The target is fluoroacetyl-CoA thioesterase from Actinomycetes. The site is an exposed face of β-strands, bordered by helical and loop residues, and the binder is an antibody Fv, numbered sequentially along each chain. All structures and effects on binding described here are computed predictions, not laboratory measurements.

Target sequence: MKVQPGLSAEFRVEVGATDTAVAVGSGDVAVLATPRVVALAEHATVLALRGRLSSAQTSVGIEVSVRHRRPSPPGTVLTVAARLAEVDGPRLAFRVVVHDGDLPVADGTIRRTIVDRASFLARAGER

Starting design: VH: EVQLVQSGAEVKKPGESLKISCKGSGYKFSASRIGWVRQMPGKGLEWMGMIHIAFGIEYYSEKFKVQVTISADKSISTAYLQWSSLKASDTAMYYCARSDGRKHFAYDYWGQGTLVTVSS VL: DIVMTQTPLSLSVTPGQPASISCRSSQSVVGYNGYTQLHWYLQKPGQSPQLLIYEASNRFSGVPDRFSGSGSGTDFTLKISRVEAEDVGVYYCMQSLYTYSTFGQGTKVEIK

Predicted complex (target, then binder):
Amino acid sequence: MKVQPGLSAEFRVEVGATDTAVAVGSGDVAVLATPRVVALAEHATVLALRGRLSSAQTSVGIEVSVRHRRPSPPGTVLTVAARLAEVDGPRLAFRVVVHDGDLPVADGTIRRTIVDRASFLARAGER
Amino acid sequence: EVQLVQSGAEVKKPGESLKISCKGSGYKFSASRIGWVRQMPGKGLEWMGMIHIAFGIEYYSEKFKVQVTISADKSISTAYLQWSSLKASDTAMYYCARSDGRKHFAYDYWGQGTLVTVSS
Amino acid sequence: DIVMTQTPLSLSVTPGQPASISCRSSQSVVGYNGYTQLHWYLQKPGQSPQLLIYEASNRFSGVPDRFSGSGSGTDFTLKISRVEAEDVGVYYCMQSLYTYSTFGQGTKVEIK
Repeated sequence: MKVQPGLSAEFRVEVGATDTAVAVGSGDVAVLATPRVVALAEHATVLALRGRLSSAQTSVGIEVSVRHRRPSPPGTVLTVAARLAEVDGPRLAFRVVVHDGDLPVADGTIRRTIVDRASFLARAGER
Repeated sequence: EVQLVQSGAEVKKPGESLKISCKGSGYKFSASRIGWVRQMPGKGLEWMGMIHIAFGIEYYSEKFKVQVTISADKSISTAYLQWSSLKASDTAMYYCARSDGRKHFAYDYWGQGTLVTVSS
Repeated sequence: DIVMTQTPLSLSVTPGQPASISCRSSQSVVGYNGYTQLHWYLQKPGQSPQLLIYEASNRFSGVPDRFSGSGSGTDFTLKISRVEAEDVGVYYCMQSLYTYSTFGQGTKVEIK
């Protein structure tokens, strides 16, 4: 069994000027944008599955529920982590957290589903 | 300044339980990770697992995940490694080490080690 | 699991001469945004391990500049430009990619 609860990943990232709300258009202040928090958390879920899917498979994000609790100015170094909490057939639920040291910045749940790569891309191309 | 102080050496018999401790000081304990490393007599280092203090989440190597329990008590800046039933093969030196994810993920400060001897 | 393989497993060095230790990982240890999760430790006789090099090439605080690390992807090297008596002990590489870590077998360095 290659995909099971407990799979996890973490990484370190520094907030850059291009990650700010003003830079990405999600607000008018120069602190880490909430959409960028979501992107970082989702990346951690992708990393948690690294090496666990066959070459014919991939995973796609289907639901995000993240609370952004603390502003992070440029230069802040964050730790981003994800852990696979539930597996229901192809459906995966991850717990995600983002911290500045011991200060919580964001947390929540991200759901992904495992799909056949070729089939998924073929269906996406249909109009 | 940064110190990890482990509990003292233990001499135990097979089947007994044991909980050893690692107390951190000189830094913000809650902002770190504590890993546990086994070194059997005359052997190399083996990573057993770790606890993310801030996340409150334990991670285990596959080899050790059913053999030990890792935990922490943030109120006293202490991490623990625990066996429910010791075996003679658990005789080893056990180190705790911290990682500060803000700077890097390496274990930069280590405890002095706790020697556990399990013999009948 | 990522397997870390060190060579040589034992090394005997004349004082003042260079030493070089190799560490190879079974897969890349380069993480998100390009940081290499490969670290070097020294365990001197009777002591706890101590960090020498983190993220392949960065010397930890207080480590002499005769120690240097290099490498990328799966192949890494620790060099000691001039071995001193205090450098004896066992050297370990460790990967910390994602949540789980593994150590190499260790390389024992002795003075002859």

The first variant combines heavy-chain Ser30Lys and Arg33Tyr, and its predicted effect relative to the start is negative. In CDR-H1, Ser30 hydrogen-bonds to target Asp102 and Arg33 forms a salt bridge with target Glu10. The variant cannot be placed reliably, so disruption of these polar contacts is only an inference.

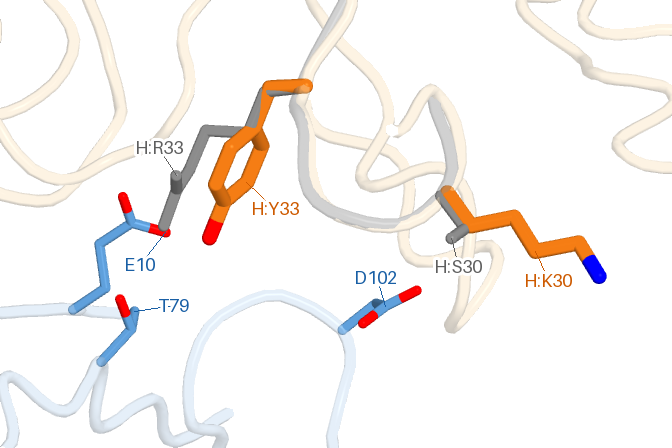
Heavy-chain Ser30Lys and Arg33Tyr overlaid on the earlier pose near target Glu10 and Asp102, with old side chains gray, new ones orange and target residues blue. Throughout, dashed lines are the polar contacts of just the one model drawn; some don't hold up in repeat predictions, and the text doesn't count them.

Heavy-chain Ala54Ser with light-chain Tyr32Leu is predicted to be deleterious. Ala54 in CDR-H2 rests against target Asp102, while Tyr32 in CDR-L1 covers target Phe11, Val13, Leu40 and His43. Leucine may cover this largely hydrophobic patch less well, but the new pose is uncertain and either mutation could be responsible.

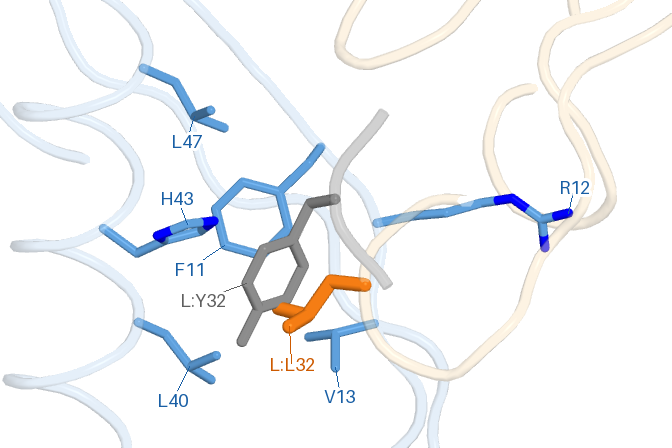
Light-chain Tyr32Leu beside target Phe11, Val13, Leu40 and His43.

With light-chain Tyr32Ile and Tyr35Asn, the modelled interaction gets weaker. CDR-L1 gives up both the ring on the hydrophobic patch and one that grazes target Arg12. No dependable pose emerges, though the result again fits a preference for an aromatic at light-chain position 32. The start remains the best design so far.

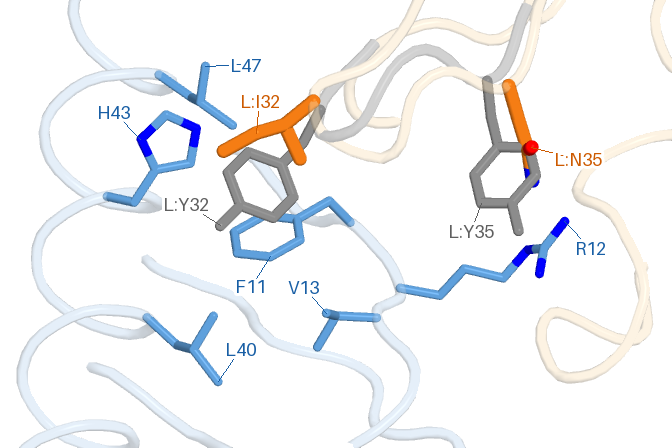
Light-chain Tyr32Ile and Tyr35Asn near target Phe11, Arg12 and Val13.

Light-chain Asn33Gln is predicted to be strongly beneficial and is carried forward. In CDR-L1, asparagine scarcely reaches target Val13, whereas glutamine lies against Val13 and Glu14 and hydrogen-bonds to the Glu14 backbone. The extra methylene probably brings the amide within reach of the strand. Elsewhere, heavy-chain His52 gains contact with target Thr79, and heavy-chain Phe55 with target Glu10.

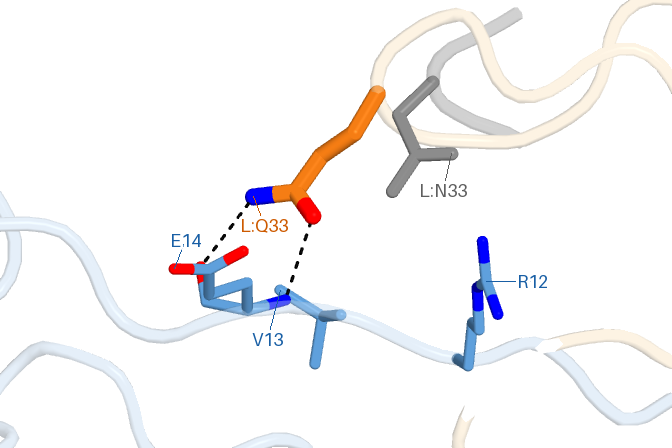
Light-chain Asn33Gln alongside target Arg12, Val13 and Glu14.

For light-chain Tyr98Arg, the predicted effect is strongly negative, and tyrosine stays. This CDR-L3 ring sits against target Phe11, Leu47 and Arg50. The variant's placement is unresolved, but a positive charge would plausibly sit poorly between hydrophobic side chains and another arginine.

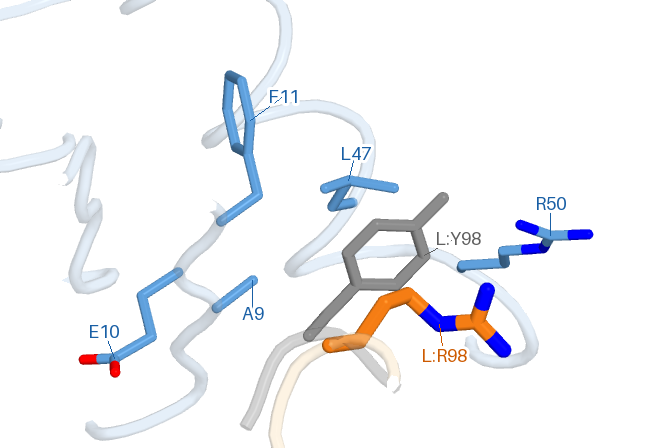
Light-chain Tyr98Arg near target Phe11, Leu47 and Arg50.

Heavy-chain Arg33His with light-chain Thr99Gly makes the modelled interaction much stronger, and both are retained. Histidine replaces the salt bridge to target Glu10 with a hydrogen bond, while glycine in CDR-L3 gives up most of threonine's contact with that glutamate. Heavy-chain Phe105 shifts from target Phe11 to Arg12, and heavy-chain Phe55 leaves Glu10. Smaller residues may relieve crowding around Glu10, although neither mutation can be credited alone.

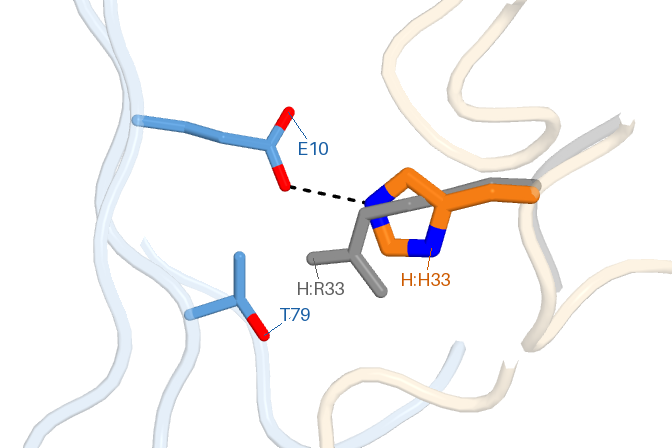
Heavy-chain Arg33His beside target Glu10 and Thr79.

Heavy-chain Phe55Lys with light-chain Tyr35Asn is predicted to be highly damaging, and neither is kept. Phe55 in CDR-H2 spans target Thr79, Ala81, Val97, Val98 and His99, and Tyr35 now lies against target Arg12. A charge on that fairly apolar surface could be costly, as could losing the tyrosine, but no reliable pose distinguishes these explanations.

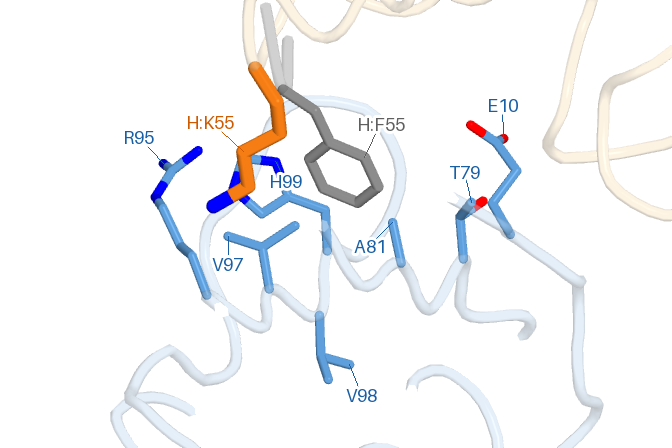
Heavy-chain Phe55Lys overlaid on the earlier pose near target Thr79, Ala81, Val97 and His99.

Heavy-chain His52Asn is predicted to be neutral, leaving the best design so far unchanged. In CDR-H2, asparagine preserves the hydrogen bond to target Glu10 but loses histidine's packing against Glu10 and Thr79. The ring therefore seems dispensable when a small polar group takes its place.

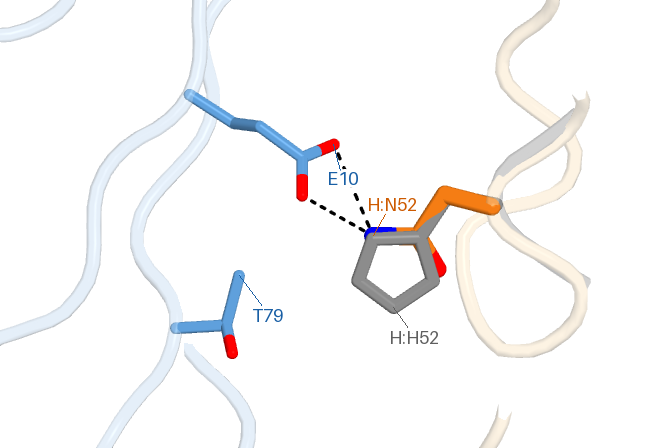
Heavy-chain His52Asn next to target Glu10 and Thr79.

Pairing heavy-chain Ala31Lys with light-chain Gly99His makes the modelled interaction much weaker, and the pair is dropped. Ala31 in CDR-H1 fits against the target loop at Gly101 and Asp102, and Gly99 lies close to target Glu10. Either larger side chain might crowd the interface, although the variant's geometry is uncertain.

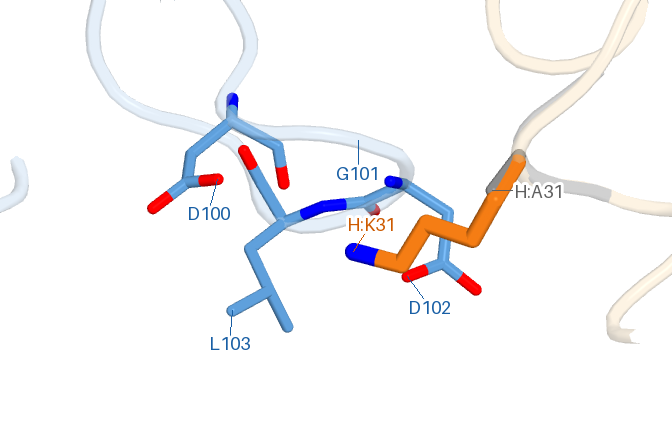
Heavy-chain Ala31Lys overlaid on the earlier pose near target Gly101 and Asp102.

Heavy-chain His52Asn with Phe55Ser is predicted to be advantageous, and this becomes the best design so far. Asn52 keeps the hydrogen bond to target Glu10. Ser55 only brushes target Arg95, Val97 and His99, while neighbouring heavy-chain Ala54 gains contact with His99. Since His52Asn alone is neutral, the gain appears to depend on serine. Lost aromatic packing does not explain an improvement, but a small, uncharged residue may let CDR-H2 settle closer.

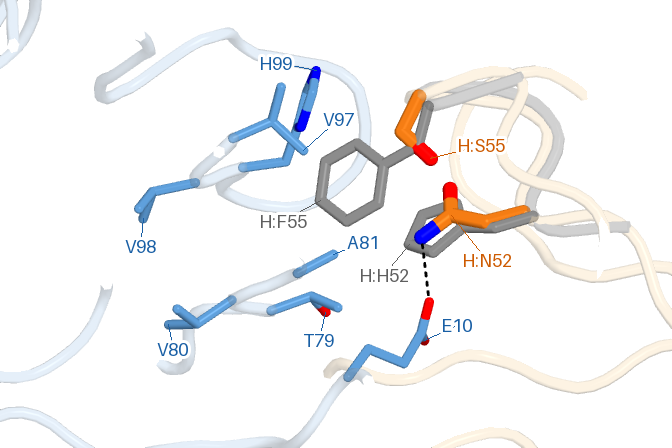
Heavy-chain His52Asn and Phe55Ser near target Glu10, Thr79, Val97 and His99.

The predicted effect of light-chain Gln33Asp with Tyr100Trp is negative, so neither is adopted. Aspartate forms a salt bridge with target Arg12 but gives up the Val13 contact and Glu14 backbone bond, and light-chain Tyr35 loses its packing against Arg12. In CDR-L3, tryptophan keeps the hydrogen bond to the target Ser8 backbone without tyrosine's packing. The new charge pair apparently fails to offset these losses.

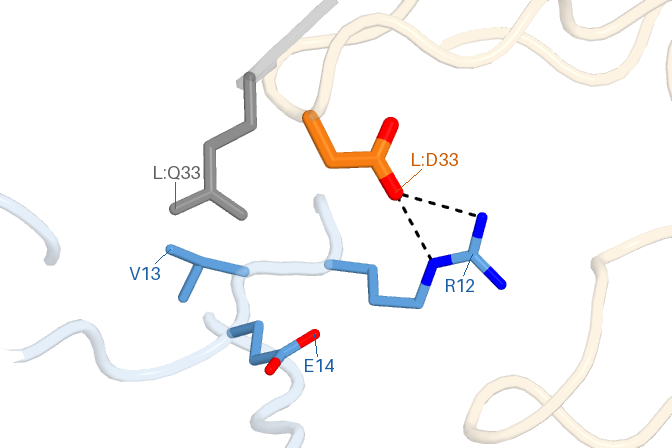
Light-chain Gln33Asp beside target Arg12, Val13 and Glu14.

Heavy-chain His33Asn is predicted to be tolerated, without a gain, so histidine remains. The hydrogen bond to target Glu10 gives way to a marginal contact. That bond thus seems to contribute little, perhaps because heavy-chain Asn52 also engages the carboxylate.

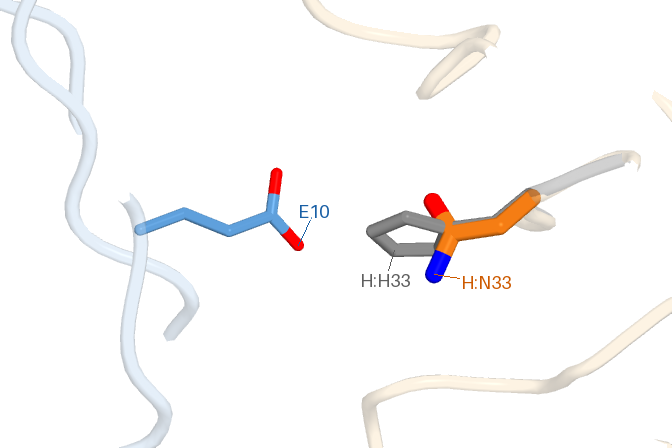
Heavy-chain His33Asn facing target Glu10.

Heavy-chain Phe105Glu with light-chain Leu97Trp leaves the modelled interaction essentially unchanged and is not carried forward. Glutamate in CDR-H3 loses most of the ring's contact with target Arg12 and forms no salt bridge. Tryptophan in CDR-L3 rests on target Arg50, which leucine hardly reaches, but light-chain Tyr98 loses its own contact there. Gains and losses may cancel.

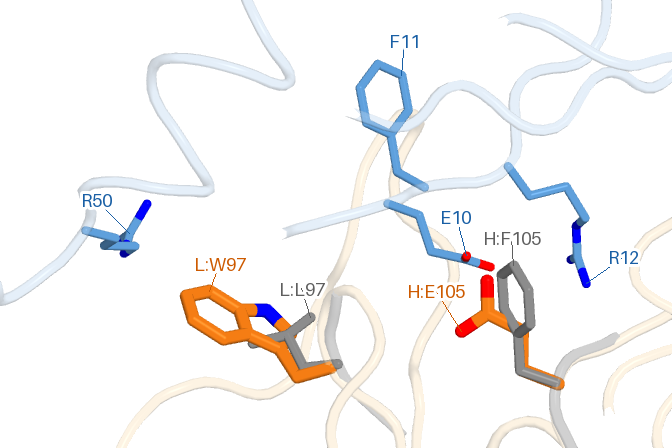
Heavy-chain Phe105Glu and light-chain Leu97Trp with target Arg12 and Arg50.

Heavy-chain Phe105Tyr with light-chain Gln33Phe is predicted to be strongly deleterious and is set aside. Tyr105 only skims target Glu10, Phe11 and Arg12, losing the closer fit against Arg12. Phe33 reaches target Val13 and Leu40, but its side chain cannot hydrogen-bond to the Glu14 backbone. Light-chain Tyr32 also loses contact with target Phe11 and Val13, suggesting that the adjacent rings compete for space.

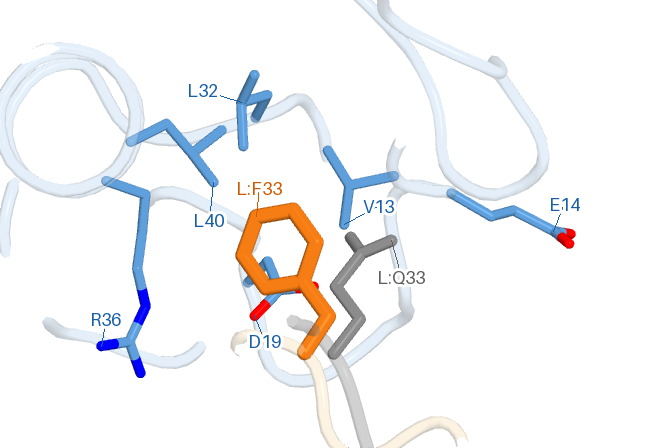
Light-chain Gln33Phe near target Val13, Glu14 and Leu40, with the earlier binder overlaid on the new pose.

Light-chain Tyr35Trp is predicted to be neutral, and tyrosine is retained. The larger ring extends the contact from target Arg12 to Val13 and Glu14, yet this extra coverage brings no evident predicted benefit.

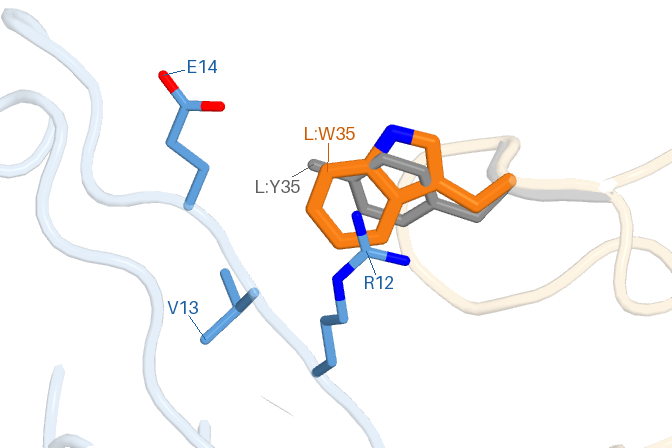
Light-chain Tyr35Trp alongside target Arg12, Val13 and Glu14.

The best design overall carries heavy-chain Arg33His, His52Asn and Phe55Ser with light-chain Asn33Gln and Thr99Gly. Its interface is confidently predicted, and its modelled interaction is much stronger than that of the start.

Final design: VH: EVQLVQSGAEVKKPGESLKISCKGSGYKFSASHIGWVRQMPGKGLEWMGMINIASGIEYYSEKFKVQVTISADKSISTAYLQWSSLKASDTAMYYCARSDGRKHFAYDYWGQGTLVTVSS VL: DIVMTQTPLSLSVTPGQPASISCRSSQSVVGYQGYTQLHWYLQKPGQSPQLLIYEASNRFSGVPDRFSGSGSGTDFTLKISRVEAEDVGVYYCMQSLYGYSTFGQGTKVEIK

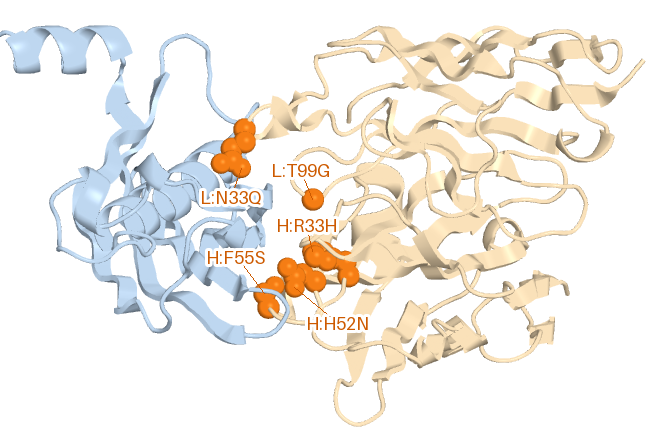
The final complex, with the target pale blue, the binder pale orange and side chains that differ from the start as orange spheres.

Against this target, the predictions favor light-chain aromatics on the hydrophobic surface around target Phe11: Tyr98 most clearly, and Tyr32 on the evidence of paired mutations. They also favor glutamine at light-chain position 33, long enough to reach the target Glu14 backbone, and accept either tyrosine or tryptophan at position 35 against target Arg12. Around target Glu10, compact residues fare best: histidine or asparagine at heavy-chain positions 33 and 52, together with light-chain Gly99. Alongside Asn52, heavy-chain position 55 does better with serine than phenylalanine. The target loop from Asp100 to Asp102 is met by heavy-chain Ser30 and Ala31 and by salt bridges from heavy-chain Lys28 and Arg102, which no variant tests.

The predictions disfavor arginine at light-chain position 98. Less certainly, because these mutations come in pairs, they disfavor lysine at heavy-chain positions 30, 31 and 55, and light-chain Asp33, Phe33, Asn35 and His99. An added salt bridge or a larger ring does not by itself ensure stronger predicted binding.